Engineer: The target is a helix-turn-helix transcriptional regulator from Gammaproteobacteria, or possibly one domain of it. The site is a mostly helical surface where arginines and lysines surround a few hydrophobic side chains.

The target sequence is: MVTAFGKFLRKLRVEQELVLREMAESLGISSAQLSAMELGKRTIQPTLAKKIVDIYGVASVEEVEQLIDVSQPAIKTDLTSGNDKQRETMIMFARAFDELSDEQLKSVQEIIMN

The starting 86-residue minibinder is: SSAAEAAELRSEMRSMDLAGDAFLVFVDENGVPPDLVRAVARKYARDFRAALRRAEELGDPSVAGDAEDLRNVLPSVEALLDELDA

Computed backbone of the complex, before any changes:
């Protein structure tokens, strides 16, 4: 499945009339690396955000960094600063992660955003 | 000639790459009837595979980059077909 970062880059390539290899060359990576990043199969270096904005003049570094963040294949969370309830809740969420429905995910997002 | 054939194939594969990306963006951003999406995606998958076979048969290193790009786009087209058939 193409990630949010991948959808952004594919749309940018369409707008600029670029093929995958041409974008990868400009970013200093291989076509295979870029494709894997777009598909969520490879860690995306956050420094690519500035490169993309500098080269193509679209969006902001912060916007592209957010797309990168939600498109990473994994996240790590430091639990040492939390209390016991916070740690327990995070572990429960991580264990249930891929079983949550879209409706459940939306409910969680609404709670967190408010 | 072989050089002319390679140049034509590169041009065709570049056009396929661009058209495939445009199709995938359009489907992602718009409500397209599933039967139409399936028909167009099947056409792209067939055309990409035919171009890749021609690249292998030609064996000219000048088309290798464009062929690699099509190999990296084709899974997205195939995944779309799998989702529609699920």
């Amino acid at each position: 499945m193409v990630t949010a970062f991948g959808k952004f880059l594919r749309k940018l390539r369409v707008e600029q009339e670029l093929v995958l290899r041409e974008m990868a060359e400009s970013l200093g990576i291989s076509s295979a690396q870029l494709s894997a990043m777009e598909l969520g199969k490879r860690t995306i270096q956050p420094t690519l955000a500035k490169k993309i904005v500098d080269i193509y003049g679209v969006a902001s570094v912060e916007e592209v960094e957010q797309l990168i963040d939600v498109s990473q294949p994994a996240i790590k969370t430091d639990l040492t600063s939390g209390n016991d309830k916070q740690r327990e809740t995070m572990i429960m969420f991580a264990r249930a992660f891929d079983e949550l429905s879209d409706e459940q995910l939306k409910s969680v997002q609404e709670i967190i955003m408010n | 000639s072989s050089a002319a054939e390679a140049a034509e194939l590169r041009s065709e594969m570049r056009s396929m790459d661009l058209a495939g990306d445009a199709f995938l963006v359009f489907v992602d951003e718009n409500g397209v009837p599933p039967d139409l999406v399936r028909a167009v995606a099947r056409k792209y998958a067939r055309d990409f595979r035919a171009a890749l076979r021609r690249a292998e048969e030609l064996g000219d290193p000048s088309v290798a980059g464009d062929a690699e790009d099509l190999r990296n786009v084709l899974p997205s087209v195939e995944a779309l077909l799998d989702e529609l058939d699920a």

Analyst: All structures and outcomes here are computed predictions, not measurements. Binder helix 1 lies along the target from K7 to E22, while helix 3 meets target residues including L20, R21 and S35. Each variant is compared with the parent sequence, meaning the best design so far.

Engineer: Binder R14 forms a salt bridge with target E22, hydrogen-bonds to the E17 backbone and touches V19. Binder V25 rests against target R10 and K11. Which direction does predicted binding move with R14E and V25I?

Analyst: Downward. The binder has no reliable placement, so new contacts can't be read. Glutamate may repel target E22, though the two changes aren't separated.

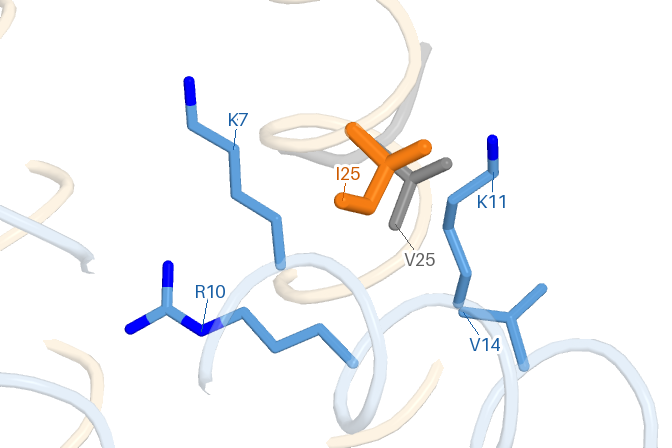
V25I is shown with the old side chain gray, the new one orange, and target K7, R10, K11 and V14 blue. In every panel, a dashed line is a polar contact in that particular model; the text goes by what most predictions agree on, which may be fewer bonds.

Engineer: Binder D21 has salt bridges to target R10 and R13. Is modelled binding worse or better with D21P alongside R14E?

Analyst: Worse, again with an uncertain pose. Proline removes the charge and tends to disrupt helices, so either change could be responsible.

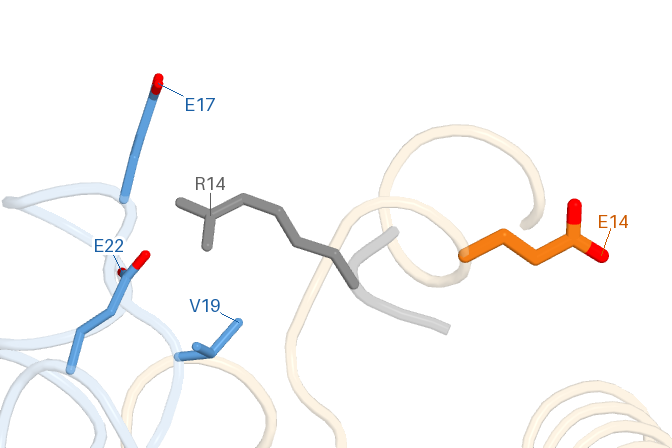
R14E is overlaid on the parent pose beside target E17, V19 and E22.

Engineer: Binder D66 pairs with target R21. How's predicted binding affected by D66I together with R14Q?

Analyst: Negatively. No dependable arrangement emerges. Each change neutralizes a salt-bridge partner, which may leave both binder helices less well anchored.

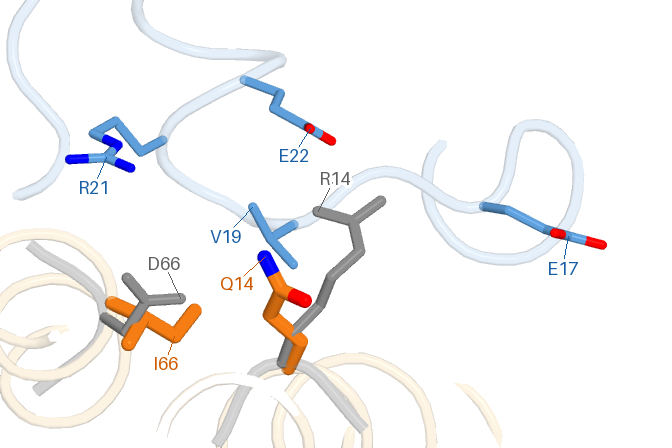
R14Q and D66I appear with target E17, V19, R21 and E22.

Engineer: Does D66Y alone, replacing that same partner of target R21, weaken or strengthen computed binding?

Analyst: Neither; it's about steady. Tyrosine lies against target R21, perhaps making up for the salt bridge. Binder R14 loses its contact with target V19, and binder D69 its hydrogen bond to the target R21 backbone. The starting design remains the parent sequence.

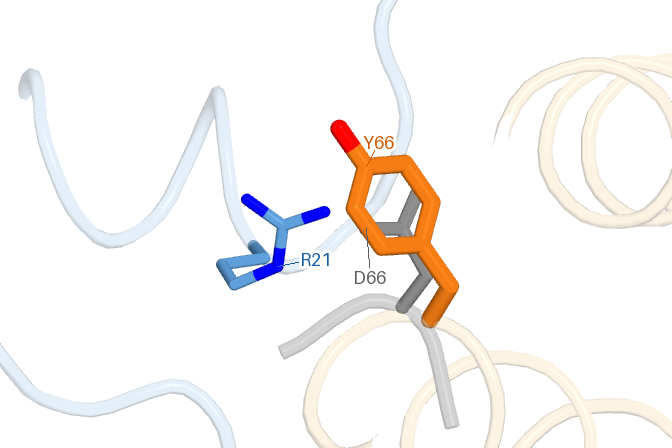
D66Y is shown next to target R21.

Engineer: Binder A64 and A79, in helix 3, have no consistent target contact. Which way does predicted binding move with A64D and A79D?

Analyst: Upward, and both enter the parent sequence. The contacts don't explain it: binder D64 has no steady partner, D79 only grazes target M1, and binder D69 loses a hydrogen bond to target S31. Extra negative charge may suit this basic site.

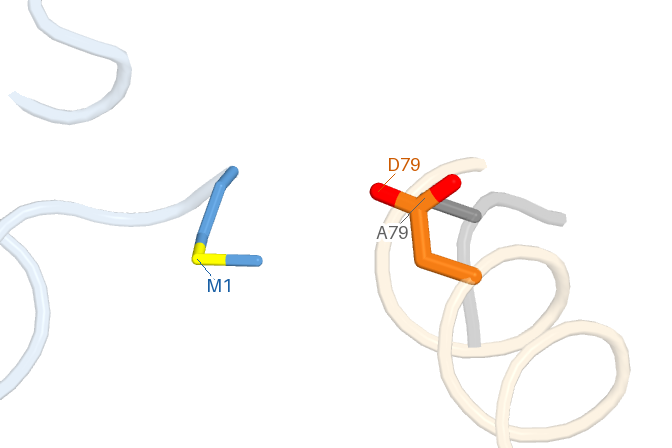
A79D is shown near target M1.

Engineer: Back to binder V25, against target R10 and K11, and binder D66, the partner of target R21. Is expected binding worse or better with V25E and D66Y?

Analyst: Far worse, with no trustworthy pose. D66Y is neutral in the earlier background, so suspicion falls on V25E. Despite the positive charges nearby, this position may need nonpolar contact with the carbon stems of those target side chains.

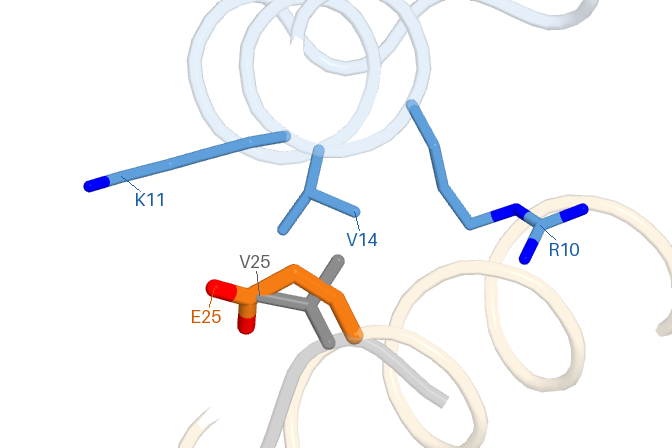
V25E appears among target R10, K11 and V14.

Engineer: Binder E29 pairs with target K11, and binder D69 engages both the charge and the backbone of target R21. How's modelled binding affected by E29N and D69F?

Analyst: Very negatively, and the placement becomes uncertain. Neither replacement can form a salt bridge, and phenylalanine's side chain can't supply that backbone hydrogen bond. Either loss could matter.

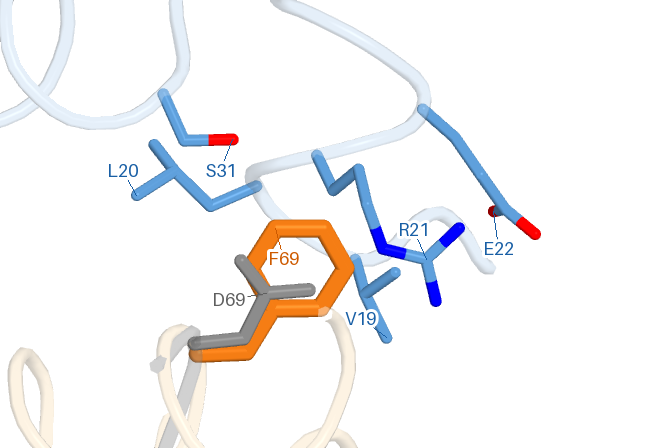
D69F is overlaid on the parent pose near target V19, L20, R21, E22 and S31.

Engineer: Binder L18 nestles against the target's loop residues E17, L18 and V19. Does L18Y weaken or strengthen predicted binding?

Analyst: It weakens it. Tyrosine touches target V14 and E17 and hydrogen-bonds to the V14 backbone, while binder D69 regains target S31. But the contacts with target L18 and V19 disappear, suggesting that leucine's hydrophobic fit is worth more than the added hydrogen bonds.

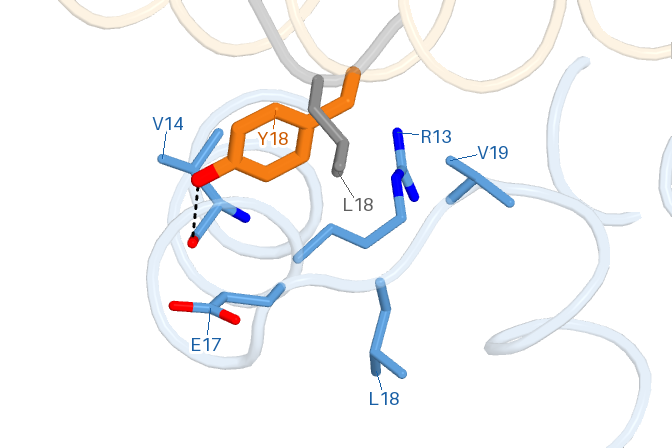
L18Y is shown with target R13, V14, E17, L18 and V19.

Engineer: Binder D69 holds target R21, while binder E83 only brushes target M1. Which direction does computed binding move with D69K and E83K?

Analyst: Sharply downward, leaving no reliable pose. Lysine at 69 would face the like charge of target R21, and both changes make the binder more positive against a basic site. Repulsion is a likely cause, though each change's share is unknown.

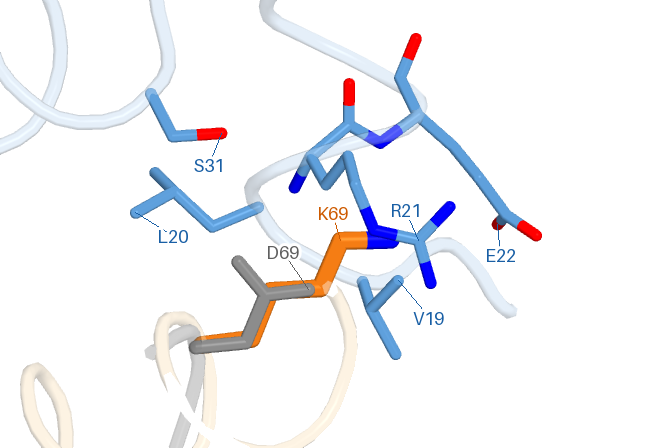
D69K is overlaid on the parent pose near target V19, L20, R21, E22 and S31.

Engineer: Returning to binder L18, against target E17, L18 and V19, is predicted binding worse or better with L18R?

Analyst: Worse. Arginine forms a salt bridge with target E17 and still touches V19, but like tyrosine it misses target L18, a plausible shared cause. Binder R14 also loses its hydrogen bond to the target E17 backbone and sits near the like charge of target R21.

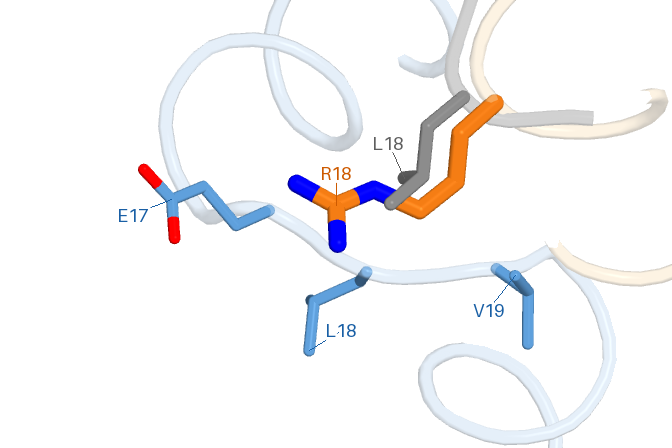
L18R appears beside target E17, L18 and V19.

Engineer: Binder D17 touches target V19, and binder N72 lies against target L20 and S35. How's modelled binding affected by D17S and N72H?

Analyst: Very positively, and both join the parent sequence. Histidine keeps the old contacts, reaches target E38 and hydrogen-bonds to both S35 and E38. Serine just skims target V19, and binder D28 stops resting against target K7 but keeps their salt bridge. The histidine's ring, offering both surface and polar atoms, is a plausible source of the gain, but this variant doesn't separate the two changes.

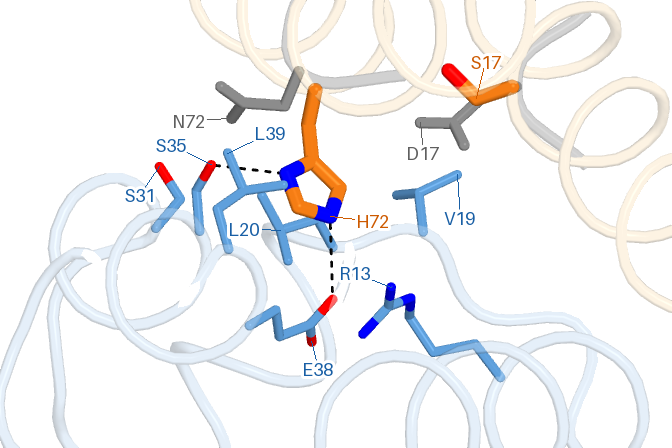
N72H and D17S are shown with target R13, V19, L20, S31, S35, E38 and L39.

Engineer: Binder V37, in helix 2, has no regular target partner, while binder S76 hydrogen-bonds to target R10. Do V37A and S76D weaken or strengthen expected binding?

Analyst: Neither; it's roughly steady, so they aren't kept. Aspartate forms a salt bridge with target R10 and hydrogen-bonds to the backbone of target M1 and V2, and binder D79 also bonds to that M1 backbone. These additions don't explain a flat result. The cost of stripping water from the charge, or of shrinking binder V37, might offset them.

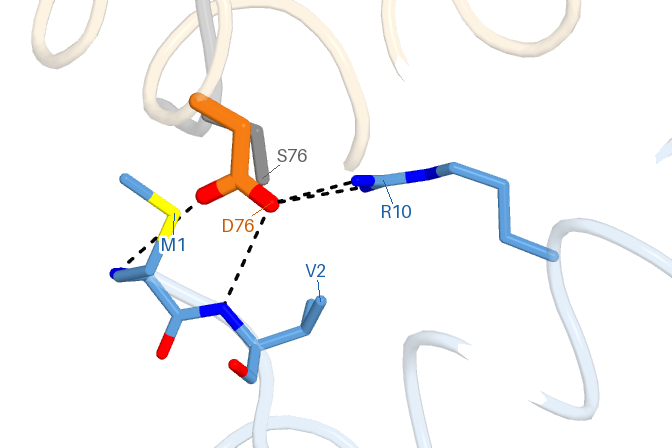
S76D appears with target M1, V2 and R10.

Engineer: Binder R14 meets target E17, V19 and E22, and farther along helix 1, binder D28 pairs with target K7. Which direction does predicted binding move with R14F and D28V?

Analyst: Steeply downward, and the binder can't be placed with confidence. Nonpolar side chains can't keep either salt bridge, so helix 1 may lose its hold near both ends of its contact surface.

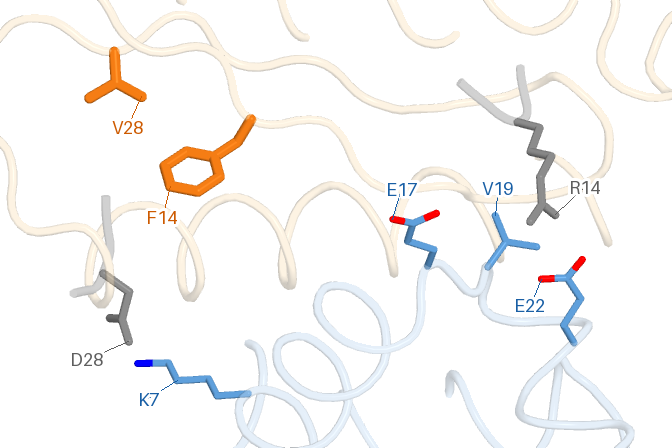
R14F and D28V are overlaid on the parent pose with target K7, E17, V19 and E22.

Engineer: Binder A22 lightly touches target V14, and binder V25 sits against target R10 and K11. Is computed binding worse or better with A22M and V25I?

Analyst: Worse. Methionine makes fuller contact with target V14, isoleucine keeps valine's partners, and binder H72 reaches target L39. However, binder L18 loses target L18. The extra bulk may wedge helix 1 away from that loop residue, though either change could be the cause.

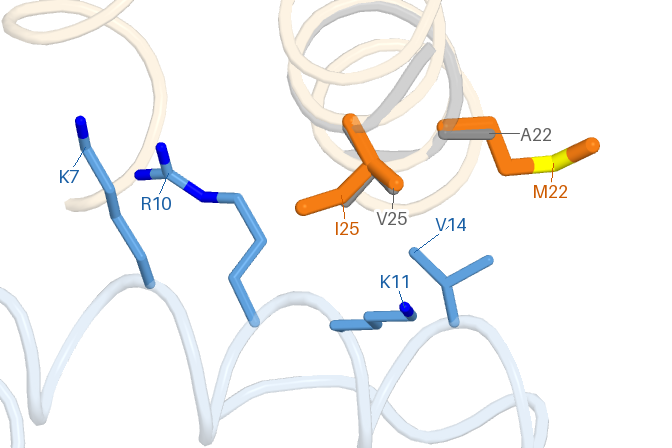
V25I and A22M are shown against target K7, R10, K11 and V14.

Engineer: Binder D21 bridges target R10 and R13, and binder E83 grazes target M1. How's predicted binding affected by D21W and E83K?

Analyst: Very negatively. Tryptophan lies against target R10, but both salt bridges are gone, while lysine still only grazes target M1. Contacts shift elsewhere too: despite some gains, binder R14 loses target V19, binder L24 loses target R10, and binder H72 loses its hydrogen bond to target E38. The missing charge at 21 seems the likelier cause, although E83K isn't seen alone.

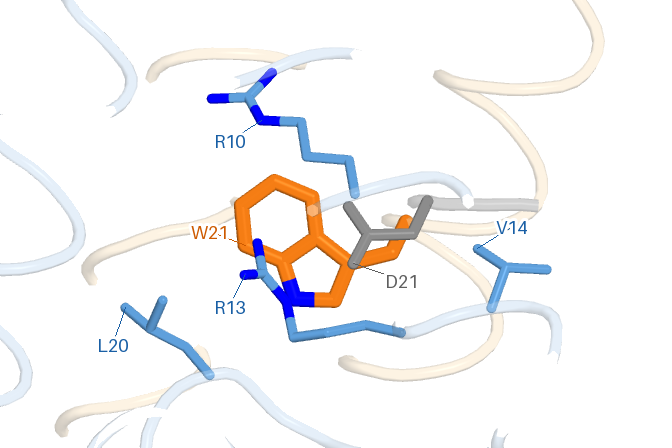
D21W appears among target R10, R13, V14 and L20.

Engineer: Binder G65 has a faint contact with target R21, and binder H72 engages target L20, S35 and E38. Do G65D and H72A weaken or strengthen modelled binding?

Analyst: They weaken it greatly. Aspartate rests against target R21 without forming a salt bridge. Alanine scarcely reaches target L20 and S35, and the histidine's hydrogen bonds vanish. That fits an important role for binder H72, though G65D may contribute.

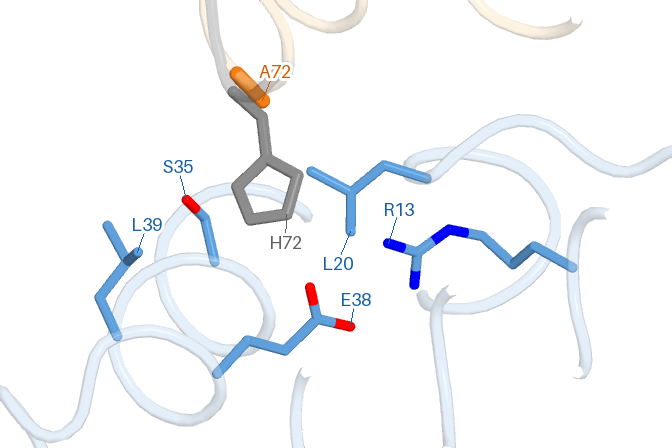
H72A is shown with target R13, L20, S35, E38 and L39.

Engineer: Again at binder D21, the partner of target R10 and R13, which direction does predicted binding move with D21E?

Analyst: Upward, and it enters the parent sequence. Glutamate keeps both salt bridges, and binder H72 gains contact with target L39. Position 21 has the same partners as before, so the reason is uncertain, but the extra carbon may let it reach the arginines while the binder settles more comfortably.

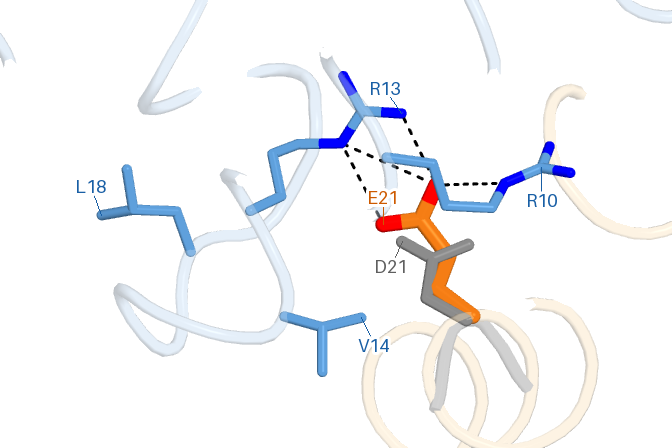
D21E appears with target R10, R13, V14 and L18.

Engineer: Binder D69 now touches target V19 as well as holding R21 by a salt bridge and a backbone hydrogen bond. Is expected binding worse or better with D69T?

Analyst: Worse. Threonine keeps the hydrogen bond and touches target V19 and L20, but loses the salt bridge. Binder R14 ends up near the like charge of target R21, and binder H72 loses target L39, though binder S17 settles against target V19. This single change suggests that the negative charge at 69 matters in itself.

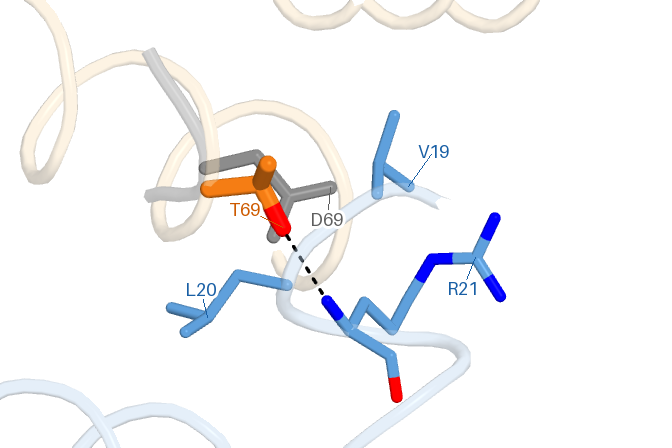
D69T is shown beside target V19, L20 and R21.

Engineer: Which design comes out best overall?

Analyst: The one carrying D17S, D21E, A64D, N72H and A79D. It is predicted to bind far better than the start, with a confidently modelled interface.

Its sequence is: SSAAEAAELRSEMRSMSLAGEAFLVFVDENGVPPDLVRAVARKYARDFRAALRRAEELGDPSVDGDAEDLRHVLPSVEDLLDELDA

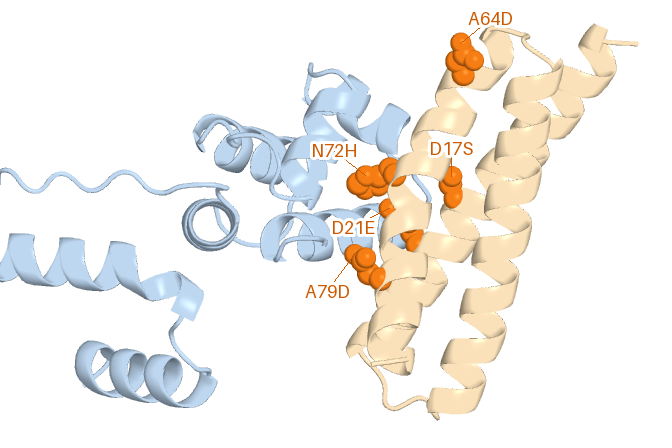
The final complex is shown with the target pale blue, the binder pale orange, and the side chains that differ from the start as orange spheres.

Engineer: What does this target want from a binder?

Analyst: The predictions favor acidic side chains facing its arginines: glutamate at binder position 21 for target R10 and R13, and aspartate at 69 for target R21. They also favor histidine at binder 72, hydrogen-bonding to target S35 and E38 while touching L20 and L39. Binder R14, D28 and E29 pair with target E22, K7 and K11 respectively, though their support comes only from combined changes. Among these charges, modest nonpolar side chains fare best: leucine at binder 18 against the target loop, with alanine at 22 and valine at 25. Binder position 66 accepts aspartate or tyrosine.

They disfavor removing the negative charge at binder 21 or 69, putting tyrosine or arginine at 18, and enlarging 22 and 25 together, and probably also charging 25 or shrinking 72. An added salt bridge or hydrogen bond doesn't guarantee better predicted binding, especially when it costs a hydrophobic contact.